Engineer: The target is bacterial dihydroorotate dehydrogenase: MLVYKVFIKSDFEFFLIEGETQGTVTDLRDGFIHLSTREQLYSTIKKYFNQYTQVVILAFKEIDLKSKLRWEASRNEELFPHYYDTLRCSQILYKVVLQTRKVKGSSV

The starting binder is: MSSEERIERVRKRVLRFLKEFRKEYLGEGEIELEPNGGSPEEREEAAEELEKVLDTIEDPEKKFILVVVILADYGIKITVKAIENA

Modelled complex:
């Protein structure tokens, strides 16, 4: 089973430079790294990343994180994977760069 | 219909969808899917998951995200080729 982290490009680049991360500003504020299931990716991107033209999606094996991964209710009673430790670049299974909005043309 | 014929039919549906979605972002271009080295069972599983998304997900943005992530989960790469200069 896989779990996913969504980053904007700058957060992903910082993660690569450091080799590890304790999370985004939001993650640090909340005290854990927010992850998603495959089925939760659309709602996560639409709700929190809708102003960006692209996002970076990183896949992680649940088994590699499981000792510090907790499935906790967030909004709407839905269980979300929360990671209570540091993510490491060595744990990345693959990366997808996804276009989430039109790159060209007028706003309307 | 054989497993191979079904897999190829689903592959064509995925390509058509990605080309239509890409036109909204970047304009015209050819898209190819690179075959993975997966087992016949893995290729059948990928086709089944992709077909389910194509058949049941109405929102094109949601469908696009799921299609791309499923392809990545199975190690299938998307290649885009320019048309105008070919």
């Amino acid at each position: 089973m896989l779990v996913y982290k969504v980053f904007i490009k700058s957060d992903f680049e910082f993660f690569l430079i450091e080799g590890e991360t304790q999370g985004t500003v939001t993650d640090l504020r909340d005290g854990f790294i927010h992850l998603s299931t495959r089925e939760q990716l659309y709602s996560t991107i639409k709700k929190y990343f809708n102003q960006y033209t692209q996002v970076v999606i990183l896949a992680f094996k649940e088994i590699d994180l499981k000792s510090k991964l907790r499935w906790e209710a967030s909004r709407n009673e839905e269980l979300f994977p929360h990671y209570y430790d540091t993510l490491r670049c060595s744990q990345i299974l693959y990366k997808v760069v996804l276009q989430t909005r039109k790159v060209k043309g007028s706003s309307v | 219909m054989s497993s191979e014929e079904r897999i190829e039919r689903v592959r064509k549906r995925v390509l058509r969808f990605l080309k239509e979605f890409r036109k909204e972002y970047l304009g015209e271009g050819e898209i190819e899917l690179e075959p993975n080295g997966g087992s016949p069972e893995e290729r059948e599983e990928a086709a089944e998951e992709l077909e389910k998304v194509l058949d049941t997900i109405e929102d094109p943005e949601k469908k696009f995200i799921l299609v791309v992530v499923i392809l990545a989960d199975y190690g299938i790469k998307i290649t885009v080729k320019a048309i105008e200069n070919a």

Analyst: All structures and binding outcomes here are computed predictions, not measurements.

Engineer: The first round makes binder mutations E49W and K62I. Glu49 forms a salt bridge with target Arg38, and Lys62 rests against target Tyr42. Does predicted binding match, exceed or fall short of the starting design, our reference?

Analyst: It falls far short. No reliable complex emerges, and either mutation could be responsible.

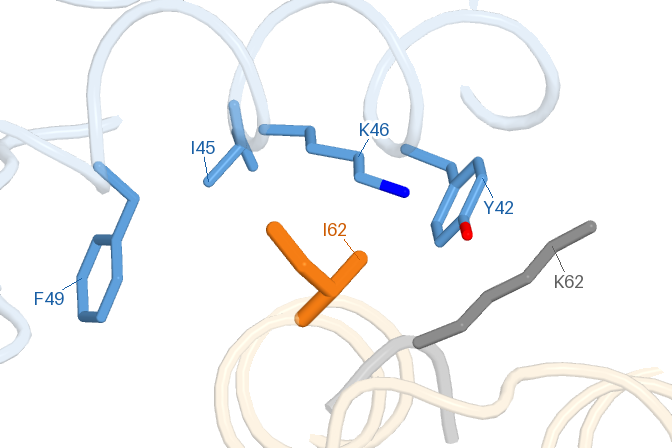
K62I near target Tyr42, Ile45, Lys46 and Phe49, with the old side chain gray, the new orange and target residues blue. These views use one predicted model apiece and draw its polar contacts as dashes; only those that persist from model to model count as bonds in the text.

Engineer: How would you characterise E49G alone, at that salt bridge?

Analyst: Predicted binding is greatly impaired, with no dependable placement. Glycine gives up the charge pair and may also loosen the binder's second helix.

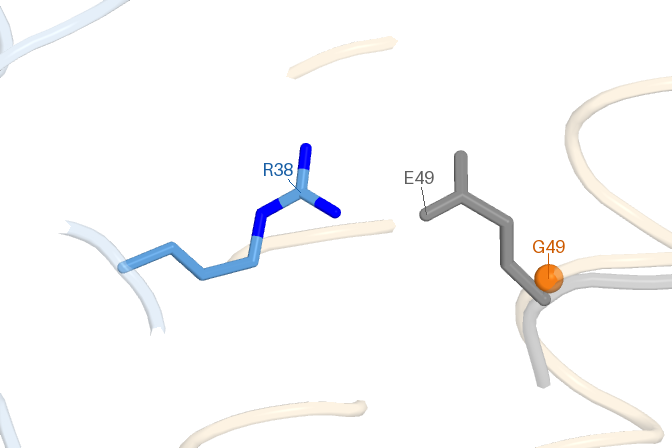
E49G beside target Arg38.

Engineer: Do Y25W and E49Q make a better binder? Tyr25 lies against target Arg101, and Glu49 pairs with target Arg38.

Analyst: No, a worse one in the prediction. Trp25 only grazes Arg101, while Gln49 hydrogen-bonds to Arg38 without a charge. Either weakened contact could matter.

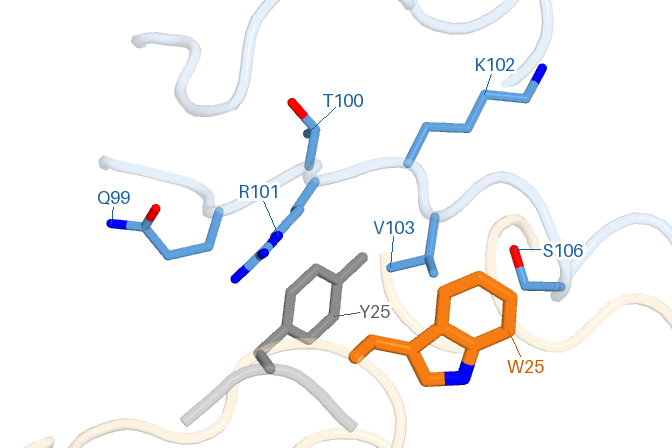
Y25W near target Gln99 through Val103.

Engineer: Next, E49A and D73N. Like Glu49, Asp73 bridges to target Arg38, and it hydrogen-bonds to target Tyr4 and Tyr94. Stronger or weaker?

Analyst: Predicted to be weaker. Ala49 makes no lasting contact, and Asn73 merely leans on Tyr94. Removing both of Arg38's acidic partners plausibly costs binding.

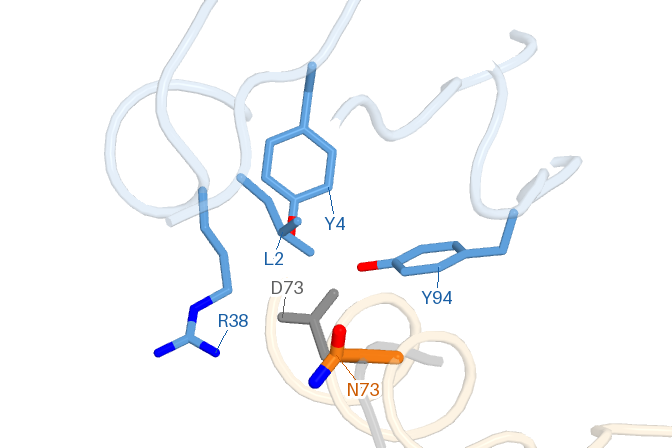
D73N among target Leu2, Tyr4, Arg38 and Tyr94.

Engineer: Ala72 sits against target Tyr94. Where does A72V stand relative to the reference?

Analyst: Far below it in predicted binding, with no credible pose. Valine's branched side chain probably crowds a tight spot.

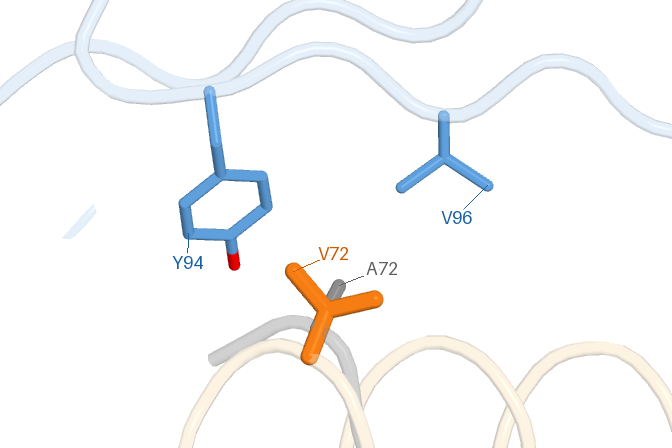
A72V beside target Tyr94 and Val96.

Engineer: What about E24Y with I65H? Glu24 brushes target Lys102, and Ile65 nestles against target Tyr42 and Leu98.

Analyst: Modelled binding is severely impaired, and the placement is uncertain. Polar histidine may suit that hydrophobic patch poorly, though its effect isn't isolated.

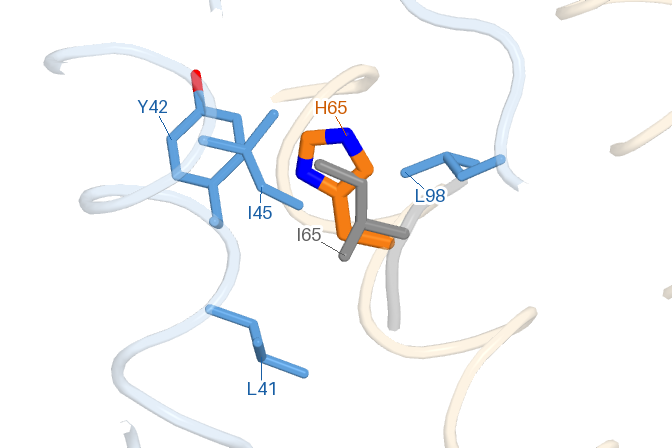
I65H among target Leu41, Tyr42, Ile45 and Leu98.

Engineer: Phe64 lies on target Leu98. Does F64Y make a better binder?

Analyst: Yes, by the prediction. The ring stays on Leu98 and gains a hydrogen bond to the target's Gln99 backbone, so the added hydroxyl likely explains it. This becomes the reference.

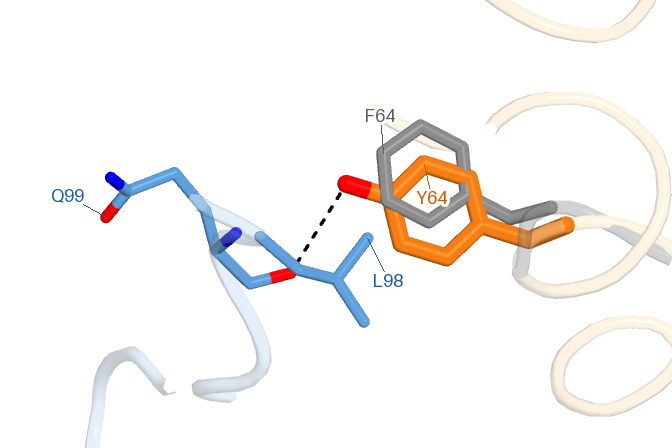
F64Y beside target Leu98 and Gln99.

Engineer: Now Y25N and K62E. Here Tyr25 shares a backbone hydrogen bond with target Lys102, and Lys62 contacts target Tyr42. Do they strengthen or weaken binding?

Analyst: They are predicted to strengthen it, and both join the reference. Asn25 and Glu62 keep the same contacts, which leaves the gain unexplained.

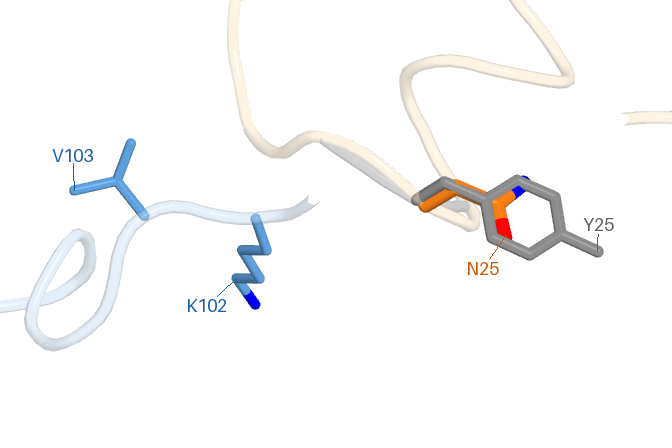
Y25N near target Lys102 and Val103.

Engineer: Take R22Y and D73A. Arg22 hydrogen-bonds to target Gln99, and Asp73 engages target Tyr4, Arg38 and Tyr94. Does the variant keep pace with the reference?

Analyst: It roughly retains the predicted binding, so the reference stays. Tyr22 hardly reaches Gln99, binder Leu26 loses its backbone bond there, and Ala73 keeps only a Tyr94 contact. Binder Asp59 now packs against target Tyr42, perhaps compensating. Asp73's polar bonds appear dispensable.

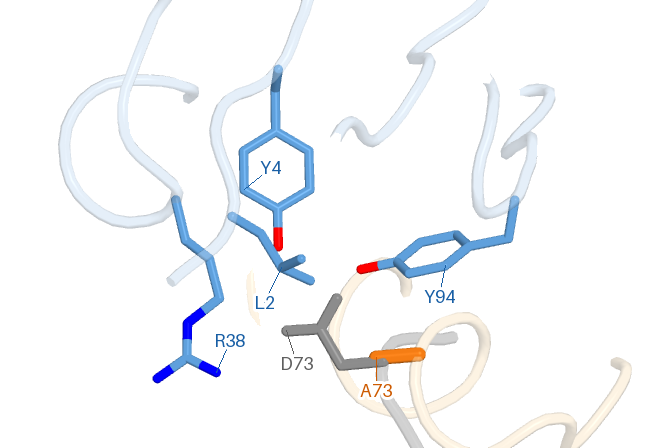
D73A among target Leu2, Tyr4, Arg38 and Tyr94.

Engineer: Characterise Y64L with I65N. Tyr64 contacts target Leu98 and Gln99, while Ile65 now meets target Tyr42 and Ile45.

Analyst: Predicted binding is heavily impaired, with no convincing complex. Leucine lacks the ring and hydroxyl, and asparagine puts polarity against a greasy surface. Both may contribute.

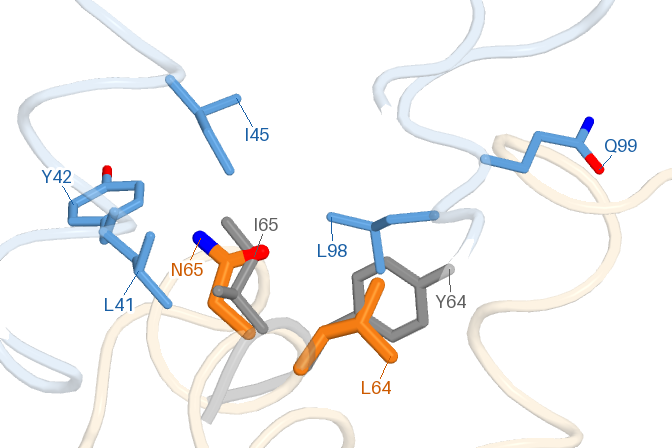
Y64L and I65N, overlaid on the earlier pose, near target Leu41, Tyr42, Ile45, Leu98 and Gln99.

Engineer: Do E62D and D73I give a better binder? Glu62 touches target Tyr42, and Asp73 bonds to target Tyr4, Arg38 and Tyr94.

Analyst: No, a much worse one is predicted, without a settled pose. Aspartate may be too short to cover Tyr42, and isoleucine cannot replace Asp73's polar bonds, but their shares are unclear.

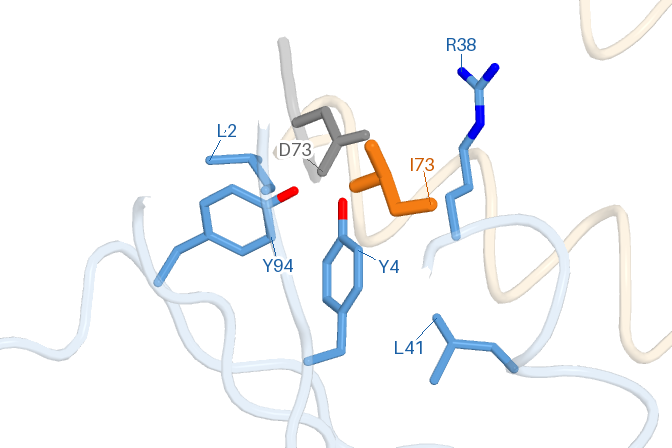
D73I among target Leu2, Tyr4, Arg38, Leu41 and Tyr94.

Engineer: R22E and E62G change the residues meeting target Gln99 and Tyr42, respectively. Stronger or weaker?

Analyst: Much weaker in the prediction, with no trustworthy placement. Glycine leaves no side chain for Tyr42 and may destabilise the third helix, though the charge reversal at 22 could also hurt.

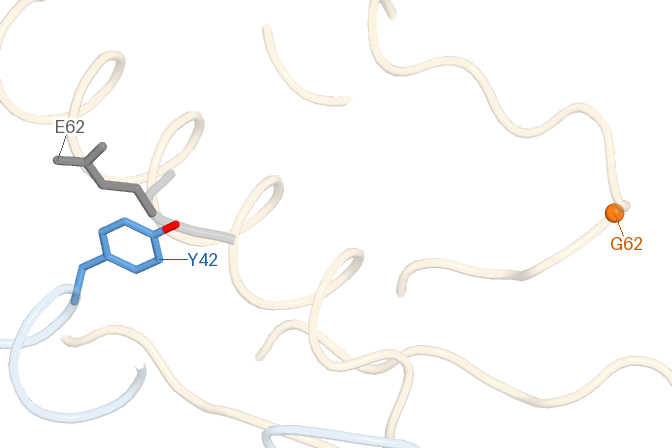
E62G, overlaid on the earlier pose, beside target Tyr42.

Engineer: How does R22Y with D73I compare? Again, Arg22 bonds to target Gln99, and Asp73 to target Tyr4, Arg38 and Tyr94.

Analyst: It falls short in modelled binding. Tyr22 skims Gln99, binder Leu26 loses its backbone bond, and Ile73 touches only Tyr94. R22Y with D73A held level, so isoleucine fares worse than alanine here, perhaps because its branching fits poorly.

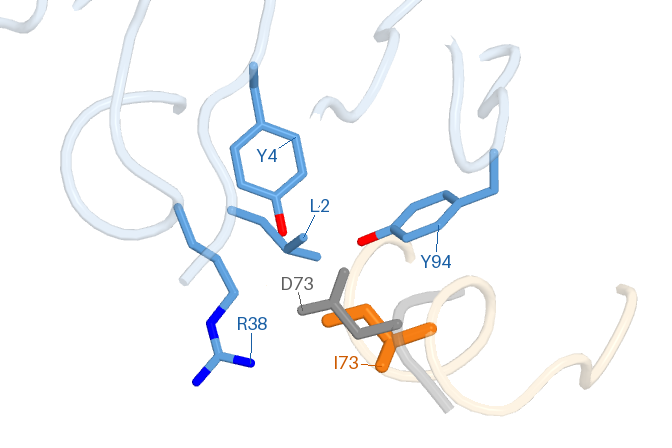
D73I among target Leu2, Tyr4, Arg38 and Tyr94.

Engineer: And A72G, at the alanine against target Tyr94?

Analyst: Predicted binding is sharply impaired. Gly72 scarcely meets Tyr94, and the binder shifts. Its Val68 picks up target Val96, but Arg22 and Leu26 lose their bonds to target Gln99, and Leu26 leaves target Thr100. With valine also faring badly, alanine seems the size that fits.

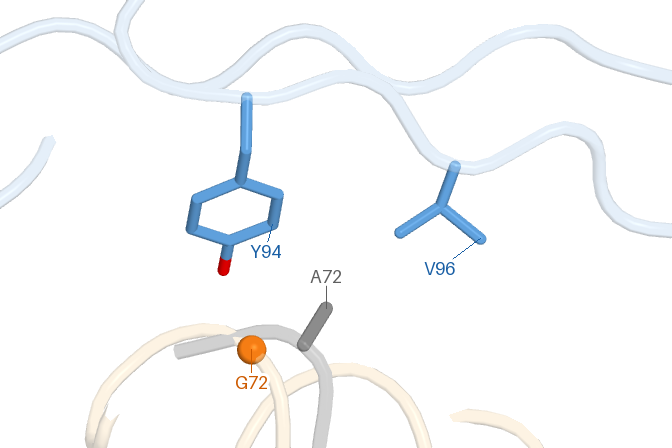
A72G beside target Tyr94 and Val96.

Engineer: Do E49Y and Y64F make a better binder? Glu49 pairs with target Arg38, and Tyr64 contacts target Leu98 and Gln99.

Analyst: No, a worse one is expected. Tyr49 makes only glancing contact with Arg38, and Phe64 keeps Leu98 but loses the hydrogen bond. Undoing the earlier gain probably adds to losing the salt bridge.

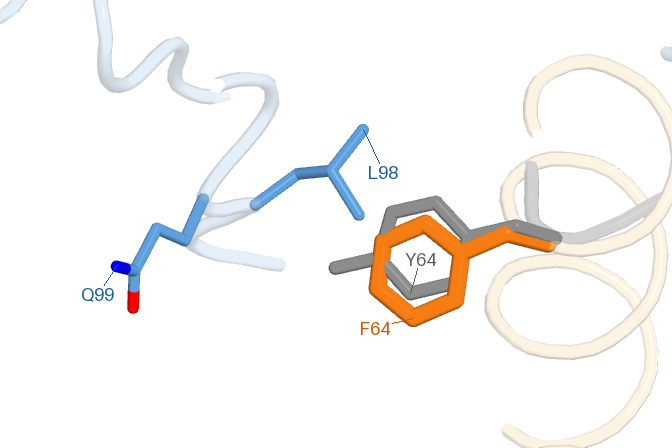
Y64F beside target Leu98 and Gln99.

Engineer: Consider F21Y and D73Q. Phe21 has no persistent target contact, while Asp73 engages target Tyr4, Arg38 and Tyr94. Do they strengthen or weaken binding?

Analyst: They are predicted to strengthen it, giving a new reference. Tyr21 still makes no stable contact. Gln73 hydrogen-bonds to Arg38 and lies against Tyr94 and target Leu2. Its longer reach may help, though neither mutation appears alone.

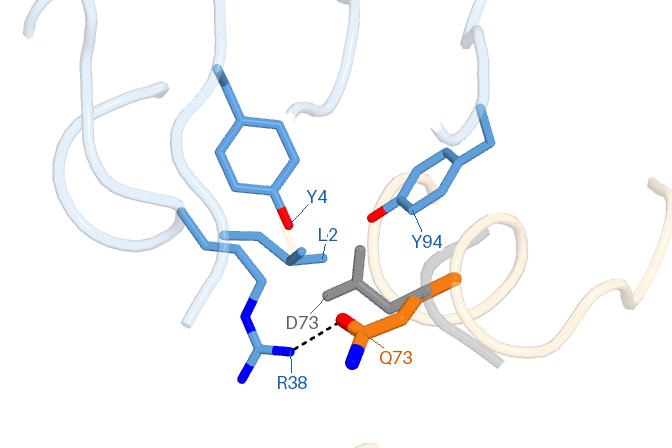
D73Q among target Leu2, Tyr4, Arg38 and Tyr94.

Engineer: Which design is best overall?

Analyst: That one, carrying F21Y, Y25N, K62E, F64Y and D73Q. It has a confidently modelled interface and is predicted to bind far better than the start: MSSEERIERVRKRVLRFLKEYRKENLGEGEIELEPNGGSPEEREEAAEELEKVLDTIEDPEEKYILVVVILAQYGIKITVKAIENA

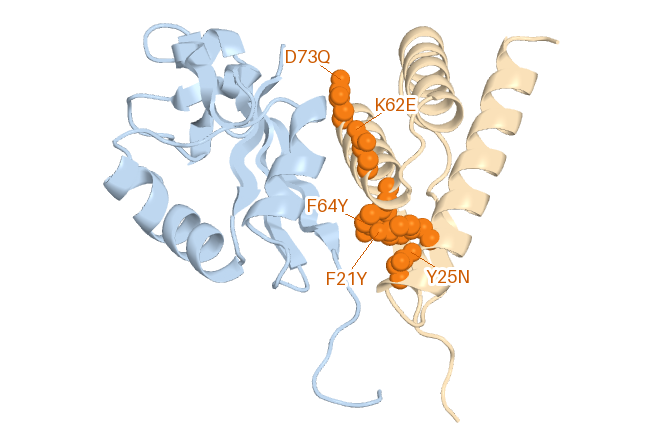
The final complex, with the target pale blue, the binder pale orange and changed side chains as orange spheres.

Engineer: So what does this target want?

Analyst: The predictions favor a binder whose third helix lays hydrophobic side chains, including Ile65, Val68 and Val69, across target Leu41, Tyr42, Ile45 and Leu98. The clearest single preferences are tyrosine at binder position 64, bonding to the target's Gln99 backbone, and alanine at 72 against target Tyr94.

Around target Arg38, they favor glutamate at 49 and, in the best combination, glutamine at 73. A long side chain such as glutamate suits 62, beside target Tyr42, while binder Arg22 and Leu26 hold the target's Gln99 region.

They argue against glycine at 49 or 72 and valine at 72. On evidence from paired mutations, also avoid other replacements at 49, polar residues at 65, short or branched ones at 62, and isoleucine at 73.